The starting design is an 84-residue minibinder that lays two helices across a largely acidic, loop-rich surface of its target, an immunity 22 family protein from Cellulophaga lytica.

Target: MSNIHLWIGNVNSSENEYDEYFDQDDEICGFCIDTGEEEYDEDFIGAIPKYEKLLDVKDILEDTILSKEEYQKVISICEQKGLNKVNATFYYSDTELKPDIRKMYNGLHYIGLFKSEMA

Starting design: NKKELRKKIRKKILKLRAKLRKYRKEIKEKGSEAYEKFRKIFFEAISVFRKAGLNAENPEQIEKAFEFASELFDELFEELLKEQ

Predicted structure:
């Protein structure tokens, strides 16, 4: 029964720039900078390539392991944030992390912590 | 080193996710039941690959695990297309 932190958004970065955010090389990665951690556990990350075009939120959620019962809640939160059409998402399974709801991560909005269907 | 191997695993997972997107359109045309089966199997295969990758001692073992997972996805996709 793992939970995932979920981010969703509409970003204009190139696919390479978007993906490089997660790269843990000799330099501290973008995700580590934004979380304030020295590293993240790559076993917990659901890093997903961005789309070129915009999708409905329910369609991009199909790239995630989000539990189906959480879909409507996530869609409603996205609507409240003005996120009806989106092109990117990622998730992270570490429930000890405390994302800042006011902060953008790789240009995405933090949506919350939700049940997942899989580990 | 361990960080480099895990980064390689993540990059390979990105390629497997691209296969899901590539096949999604055609599988959805077969119906939502076939699509949900394909999607669930895909995420299980990702989990198997990640576990195998975590036990890898070198990049070659990660490559072999990736090729196995990639071939299984191709075979599953072809089998689902033949169901008519």
């Amino acid at each position: 029964m793992s939970n995932i932190h979920l981010w969703i958004g509409n970003v204009n970065s190139s696919e390479n720039e978007y993906d490089e955010y997660f790269d843990q090389d000799d330099e501290i990665c973008g995700f580590c900078i934004d979380t304030g951690e020295e590293e993240y556990d790559e076993d917990f990350i659901g890093a997903i390539p961005k789309y070129e075009k915009l999708l409905d939120v329910k369609d991009i959620l199909e790239d995630t392991i989000l539990s189906k019962e959480e879909y409507q809640k996530v869609i409603s939160i996205c609507e409240q944030k003005g996120l009806n059409k989106v092109n990117a998402t990622f998730y992270y399974s570490d429930t000890e992390l405390k994302p800042d709801i006011r902060k953008m991560y790789n240009g995405l909005h933090y949506i919350g912590l939700f049940k997942s269907e899989m580990a | 080193n361990k960080k480099e191997l895990r980064k390689k695993i993540r990059k390979k997972i990105l390629k497997l996710r691209a296969k899901l997107r590539k096949y999604r359109k055609e599988i959805k045309e077969k119906g939502s039941e076939a699509y949900e089966k394909f999607r669930k199997i895909f995420f299980e295969a990702i989990s198997v690959f990640r576990k195998a990758g975590l036990n890898a001692e070198n990049p070659e073992q990660i490559e072999k695990a990736f090729e196995f997972a990639s071939e299984l996805f191709d075979e599953l996709f072809e089998e689902l297309l033949k169901e008519q």

The binder's first helix offers lysines and arginines to target Asp19, Asp23, Asp25, Glu62 and Asp63, and rests on target Ile48, Pro49 and Tyr51. Its second helix reaches target Asp43, Ile65 and Met118. All structures and outcomes here are a model's predictions, unverified by experiment.

Binder Arg6 grazes target Glu42, Phe43 rests on target Ile65 and Met118, and Arg50 pairs with target Asp43. Does R6K/F43L/R50A enhance binding to the target?

No, it greatly reduces predicted binding, and the model cannot place the binder reliably. Shrinking a hydrophobic contact and removing a salt bridge could both contribute.

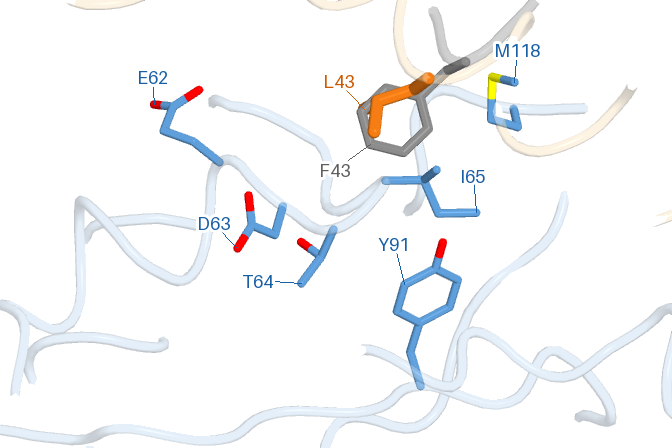
F43L near target Ile65 and Met118, with the old side chain gray, the new one orange and target residues blue. Only one of the repeated predictions is pictured each time, with dashes for its possible hydrogen bonds; the text counts only contacts that most of the models share.

Binder Arg21 hydrogen-bonds to the target's Pro49 backbone and Tyr51 and pairs with its Asp63, while binder Glu36 pairs with target Lys68. How would you describe the impact of R21K/E36L on binding?

Strongly negative, the model predicts, with no dependable pose. Lysine probably cannot reproduce arginine's spread of hydrogen bonds, and leucine cannot form a salt bridge.

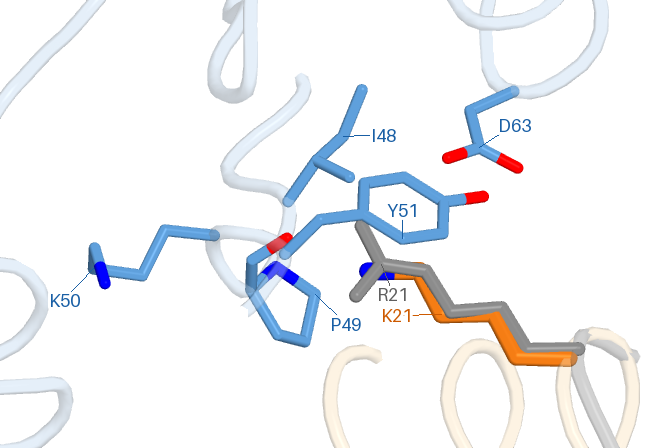
R21K overlaid on the earlier pose, near target Pro49, Tyr51 and Asp63.

Next to the lightly engaged Arg6, binder Lys7 pairs with target Asp25, and Arg10 with target Asp19 and Asp23. If R6N/K7Y/R10V went into the binder, would the complex be more or less stable?

Much less stable, by prediction, and its arrangement becomes uncertain. Stripping positive charge from beside an acidic patch is the likely cause.

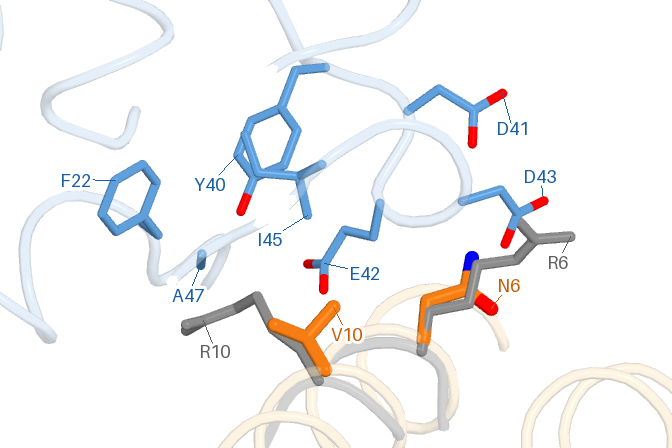
R10V and R6N overlaid on the earlier pose, near target Phe22 and Glu42.

Binder Lys3 has no lasting partner, Arg6 brushes target Glu42, and Tyr35 hydrogen-bonds to target Glu62. Does K3R/R6K/Y35F enhance binding?

No, it reduces predicted binding. Arg3 gains a salt bridge to target Asp26 and Lys6 still brushes Glu42, but Phe35 lets go of Glu62, and some packing against target Asp23 and Pro49 disappears. Losing the tyrosine hydroxyl may outweigh the new bridge.

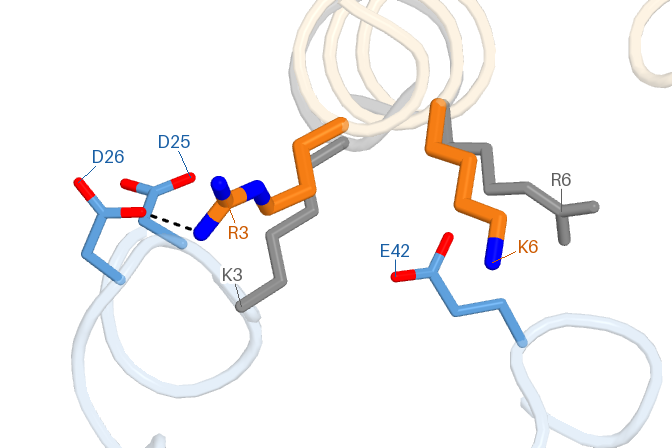
K3R and R6K near target Asp26 and Glu42, with the old binder overlaid on the new pose.

Binder Arg6 lies at the edge of target Glu42, and Phe43 covers target Ile65 and Met118. What impact would R6S/F43R have on binding?

A large negative one is predicted, and no convincing complex emerges. Arginine plausibly suits that nonpolar patch poorly, although the serine may also matter.

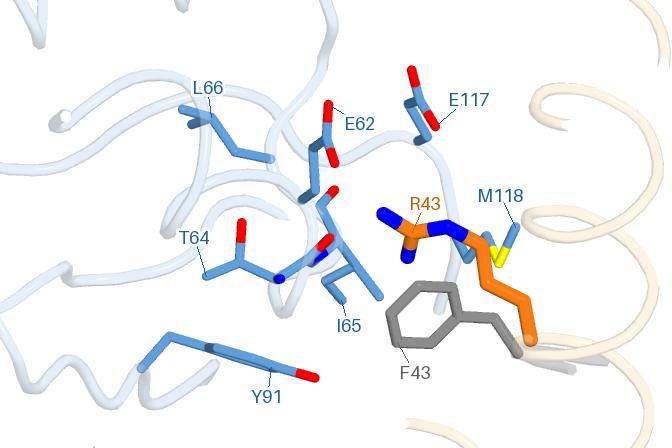
F43R overlaid on the earlier pose, near target Ile65, Glu117 and Met118.

Binder Lys7 meets target Asp23 and Asp25, while Arg21 links target Pro49, Tyr51 and Asp63. Would K7T/R21V make the complex more or less stable?

Far less stable in the model, which finds no trustworthy fit. Both replacements are short and neutral, so they presumably forfeit the salt bridges.

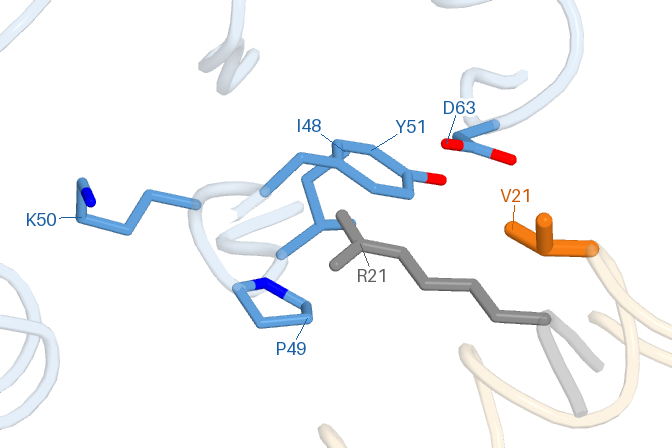
R21V near target Pro49, Tyr51 and Asp63.

Binder Arg6 skims target Glu42, Lys12 has no regular contact, and Tyr35 leans on target Glu62. Does R6K/K12R/Y35K enhance binding?

No, predicted binding falls sharply. Lysine might seem a good partner for glutamate, and without a reliable pose the contacts cannot explain the drop. Both replacements of Tyr35 accompany losses, suggesting that tyrosine itself is useful.

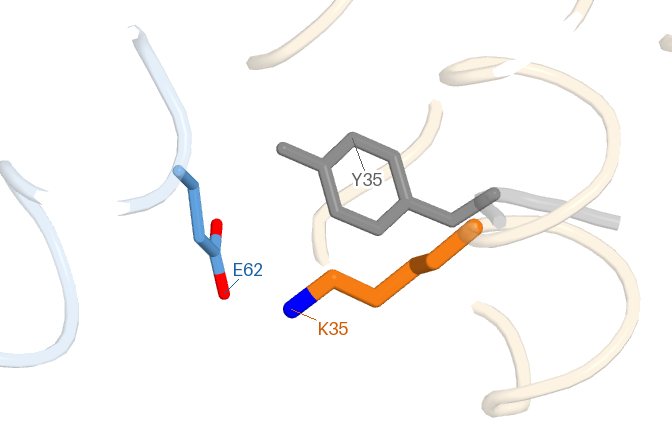
Y35K overlaid on the earlier pose, near target Glu62.

Binder Arg50 holds the target's Glu42 backbone and Asp43 side chain, which binder Leu54 only just reaches. How would R50M/L54K affect binding?

Very negatively, the model suggests, leaving the placement unresolved. Methionine lacks arginine's polar tip, and a lysine one turn away apparently cannot compensate.

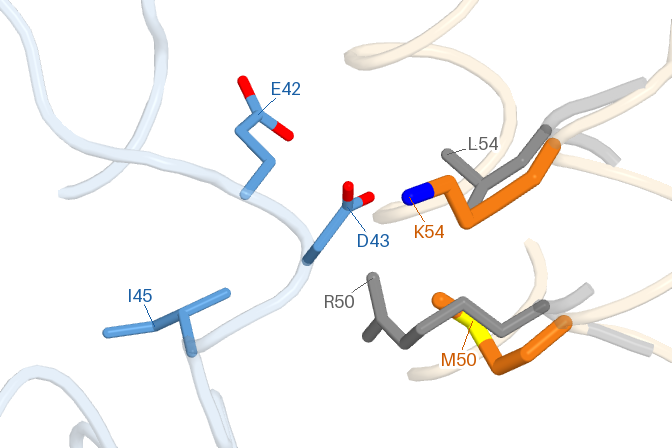
R50M and L54K overlaid on the earlier pose, near target Glu42 and Asp43.

Binder Lys11 pairs with target Asp19 and Asp23, and Arg50 with target Asp43. With K11N/R50V, would the complex be more or less stable?

It is predicted to be much less stable, with no settled pose. The edits probably weaken charge pairing on both helices at once.

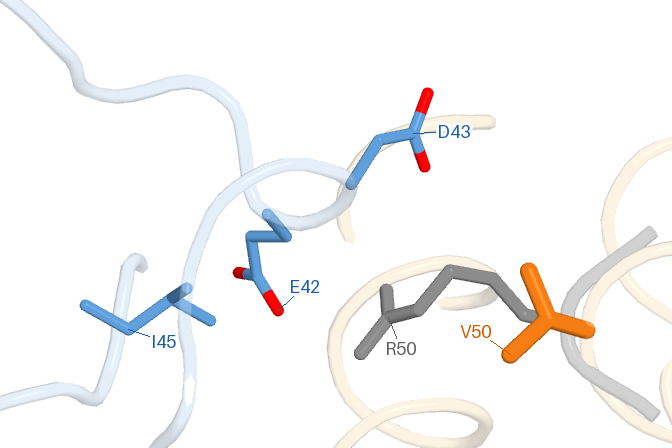
R50V overlaid on the earlier pose, near target Glu42 and Asp43.

Binder Lys7 bridges to target Asp25, while Arg50 and, faintly, Leu54 meet target Asp43. Does K7Y/R50K/L54Y enhance binding?

No, computed binding is far weaker and the pose is uncertain. Charge alone may not suffice at position 50, though either bulky tyrosine could also be responsible.

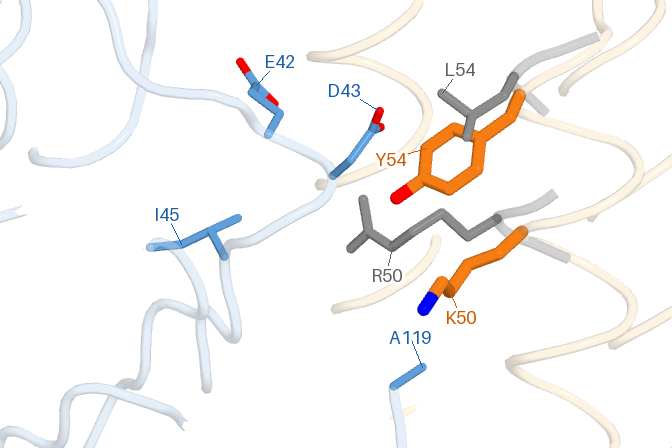
R50K and L54Y overlaid on the earlier pose, near target Asp43 and Ala119.

Binder Lys3 is unengaged, Arg24 holds target Tyr51 and Asp63, and Glu36 pairs with target Lys68. How would you describe the impact of K3P/R24K/E36Y?

Strongly negative for predicted binding, with no credible docking. Proline may disturb the helix, lysine may miss arginine's hydrogen bonding, and tyrosine gives up a salt bridge.

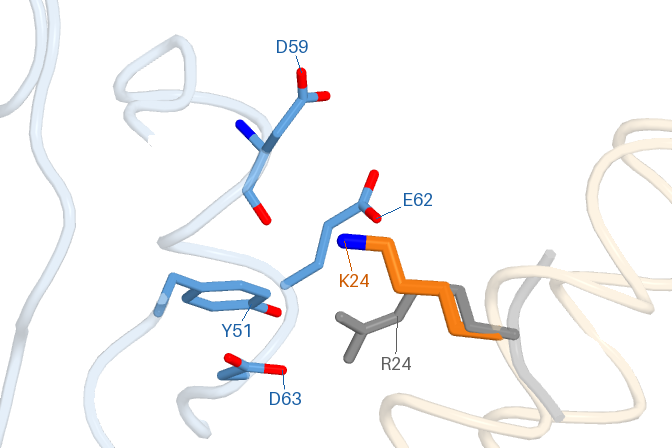
R24K overlaid on the earlier pose, near target Tyr51 and Asp63.

The best design so far is still the start, where binder Arg6 grazes target Glu42 and Ala18 has no lasting contact. Would R6K/A18R make the complex more or less stable?

Much more stable, the model predicts, and both edits are kept. Arg18 pairs with target Glu15 and Asp19 and lies against Pro49, while Lys6 pairs with target Asp41 and Asp43. Binder Arg10 and Lys11 give up Asp19, but Arg10 gains hydrogen bonds to the target's Tyr40 and Phe22 backbone. Since R6K also appears in losing variants, the long, positive Arg18 is the likelier contributor, though no trial isolates it.

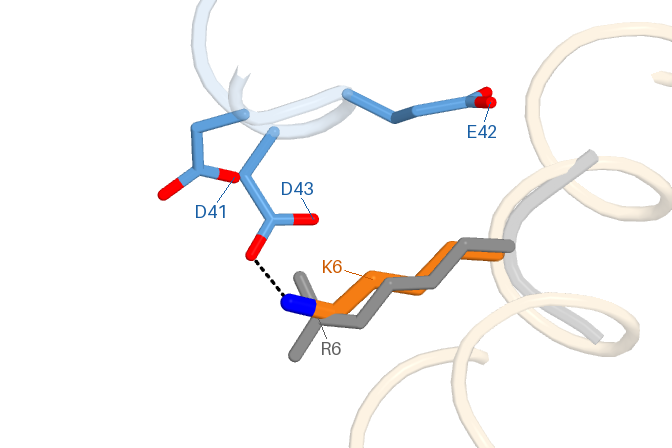
R6K near target Asp41, Glu42 and Asp43.

In this design, binder Leu14 sits against target Ala47, Ile48 and Pro49, while binder Ile9 and Ile46 make no persistent target contact. Does I9T/L14V/I46L enhance binding?

Yes, it enhances predicted binding, and all three edits carry forward. Val14 touches only Pro49, and Thr9 and Leu46 remain unengaged. Binder Arg10 loses its new hydrogen bonds, and Arg17 loses its bond to the target's Ala47 backbone. The contacts do not explain the gain.

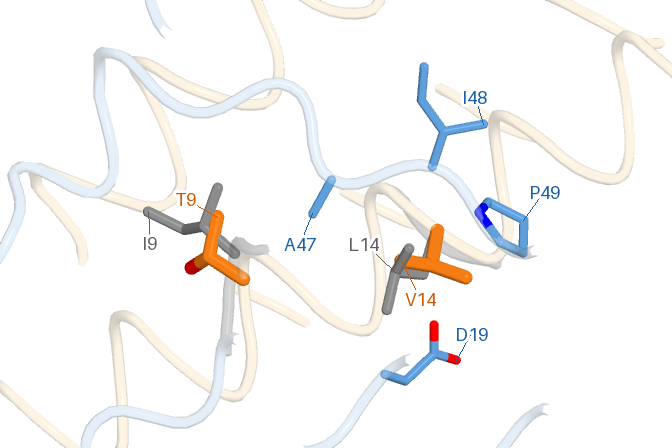
L14V and I9T near target Ala47, Ile48 and Pro49.

Binder Arg10 now pairs with target Asp23 and Glu42, Arg21 grips target Pro49 through Tyr51 and Asp63, and Glu36 meets target Lys68. What impact would R10V/R21P/E36S have?

A severely negative one on modelled binding, with no reliable placement. All three edits remove salt-bridging groups, and a mid-helix proline probably distorts the backbone too.

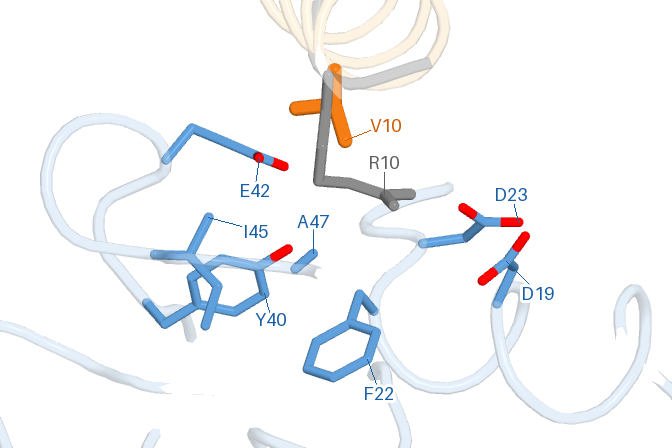
R10V overlaid on the earlier pose, near target Phe22, Asp23 and Glu42.

Binder Arg17 lies on the target's Ile48 and Pro49 and hydrogen-bonds to its Tyr91 and Asp63 backbone, whereas binder Glu29 has no regular partner. Would R17F/E29D make the complex more or less stable?

Far less stable, by prediction. Phe17 keeps the packing but not the hydrogen bonds, and Asp29 stays unengaged. Binder Arg39 replaces Lys28 in pairing with target Glu62, Arg18 leaves target Pro49, and Arg50 releases the target's Glu42 backbone. Uncompensated loss of polar contacts may be the cause.

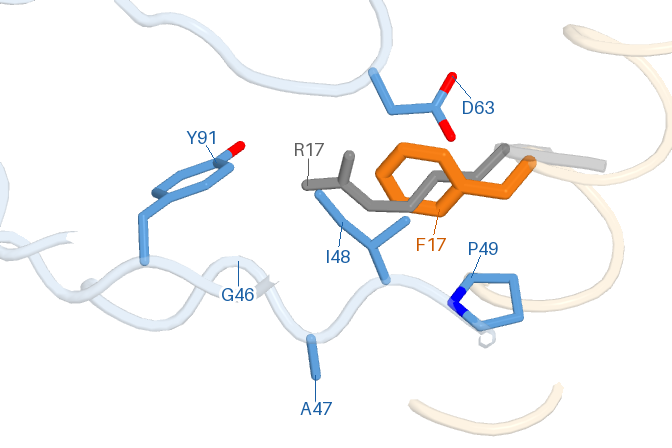
R17F near target Ile48, Pro49, Asp63 and Tyr91.

The best design so far retains Arg17 and those contacts, while its Leu5 and Ile13 have no steady hold on the target. Does L5V/I13K/R17F enhance binding?

Yes, it enhances predicted binding, and the edits are kept. Lys13 hydrogen-bonds to the backbone of target Glu42, Asp43 and Ile45, Phe17 settles against target Gly46, Ile48 and Tyr91, and Val5 stays free. Binder Lys3 gains target Glu39, while Lys7 loses target Asp23. R17F thus fares differently with different companions. Plausibly, the Lys13 amine anchors the loop's carbonyls and lets the ring sit better, but the edits' effects are not separated.

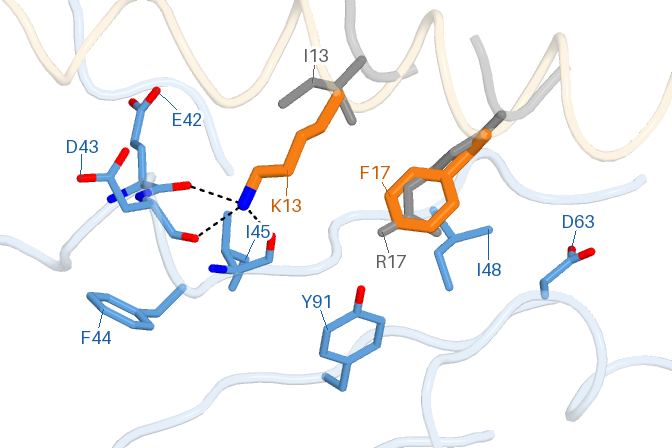
R17F and I13K near target Glu42, Asp43, Ile45, Ile48 and Tyr91.

This design is the overall best, predicted to bind far better than the start, and carries L5V/R6K/I9T/I13K/L14V/R17F/A18R/I46L.

Final design: NKKEVKKKTRKKKVKLFRKLRKYRKEIKEKGSEAYEKFRKIFFEALSVFRKAGLNAENPEQIEKAFEFASELFDELFEELLKEQ

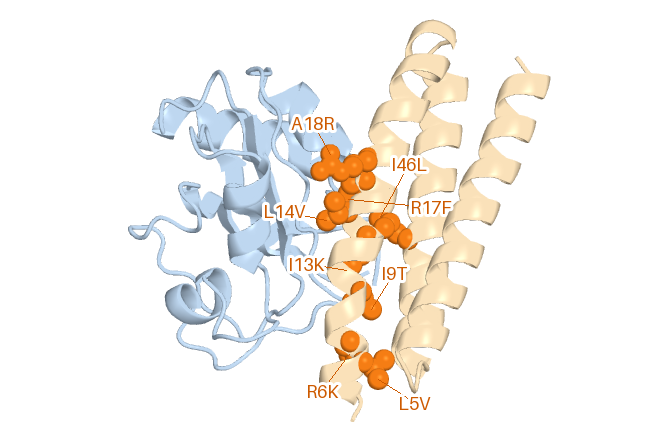
The whole final complex, with the target pale blue, the binder pale orange and side chains that differ from the start as orange spheres.

For this target, the predictions favor long, positive side chains along the binder's first helix: Lys6 for target Asp43, Arg10 and Lys11 around target Asp23, Lys13 for the backbone near target Glu42, Arg18 for target Glu15, and Arg21 and Arg24 for target Asp63. Between them, nonpolar Val14 and Phe17 cover target Pro49, Ile48 and Tyr91, although Phe17 is favored only alongside Lys13 and Val5. On the second helix, they favor Tyr35 for target Glu62, acidic Glu36 for target Lys68, aromatic Phe43 for target Ile65, and Arg50 beside target Asp43.

The predictions argue against neutralizing the salt bridges, putting proline in the first helix, replacing Tyr35 or Phe43, and assuming that lysine can stand in for arginine at binder positions 21, 24 or 50. Because every trial combines edits, each of these preferences remains an inference.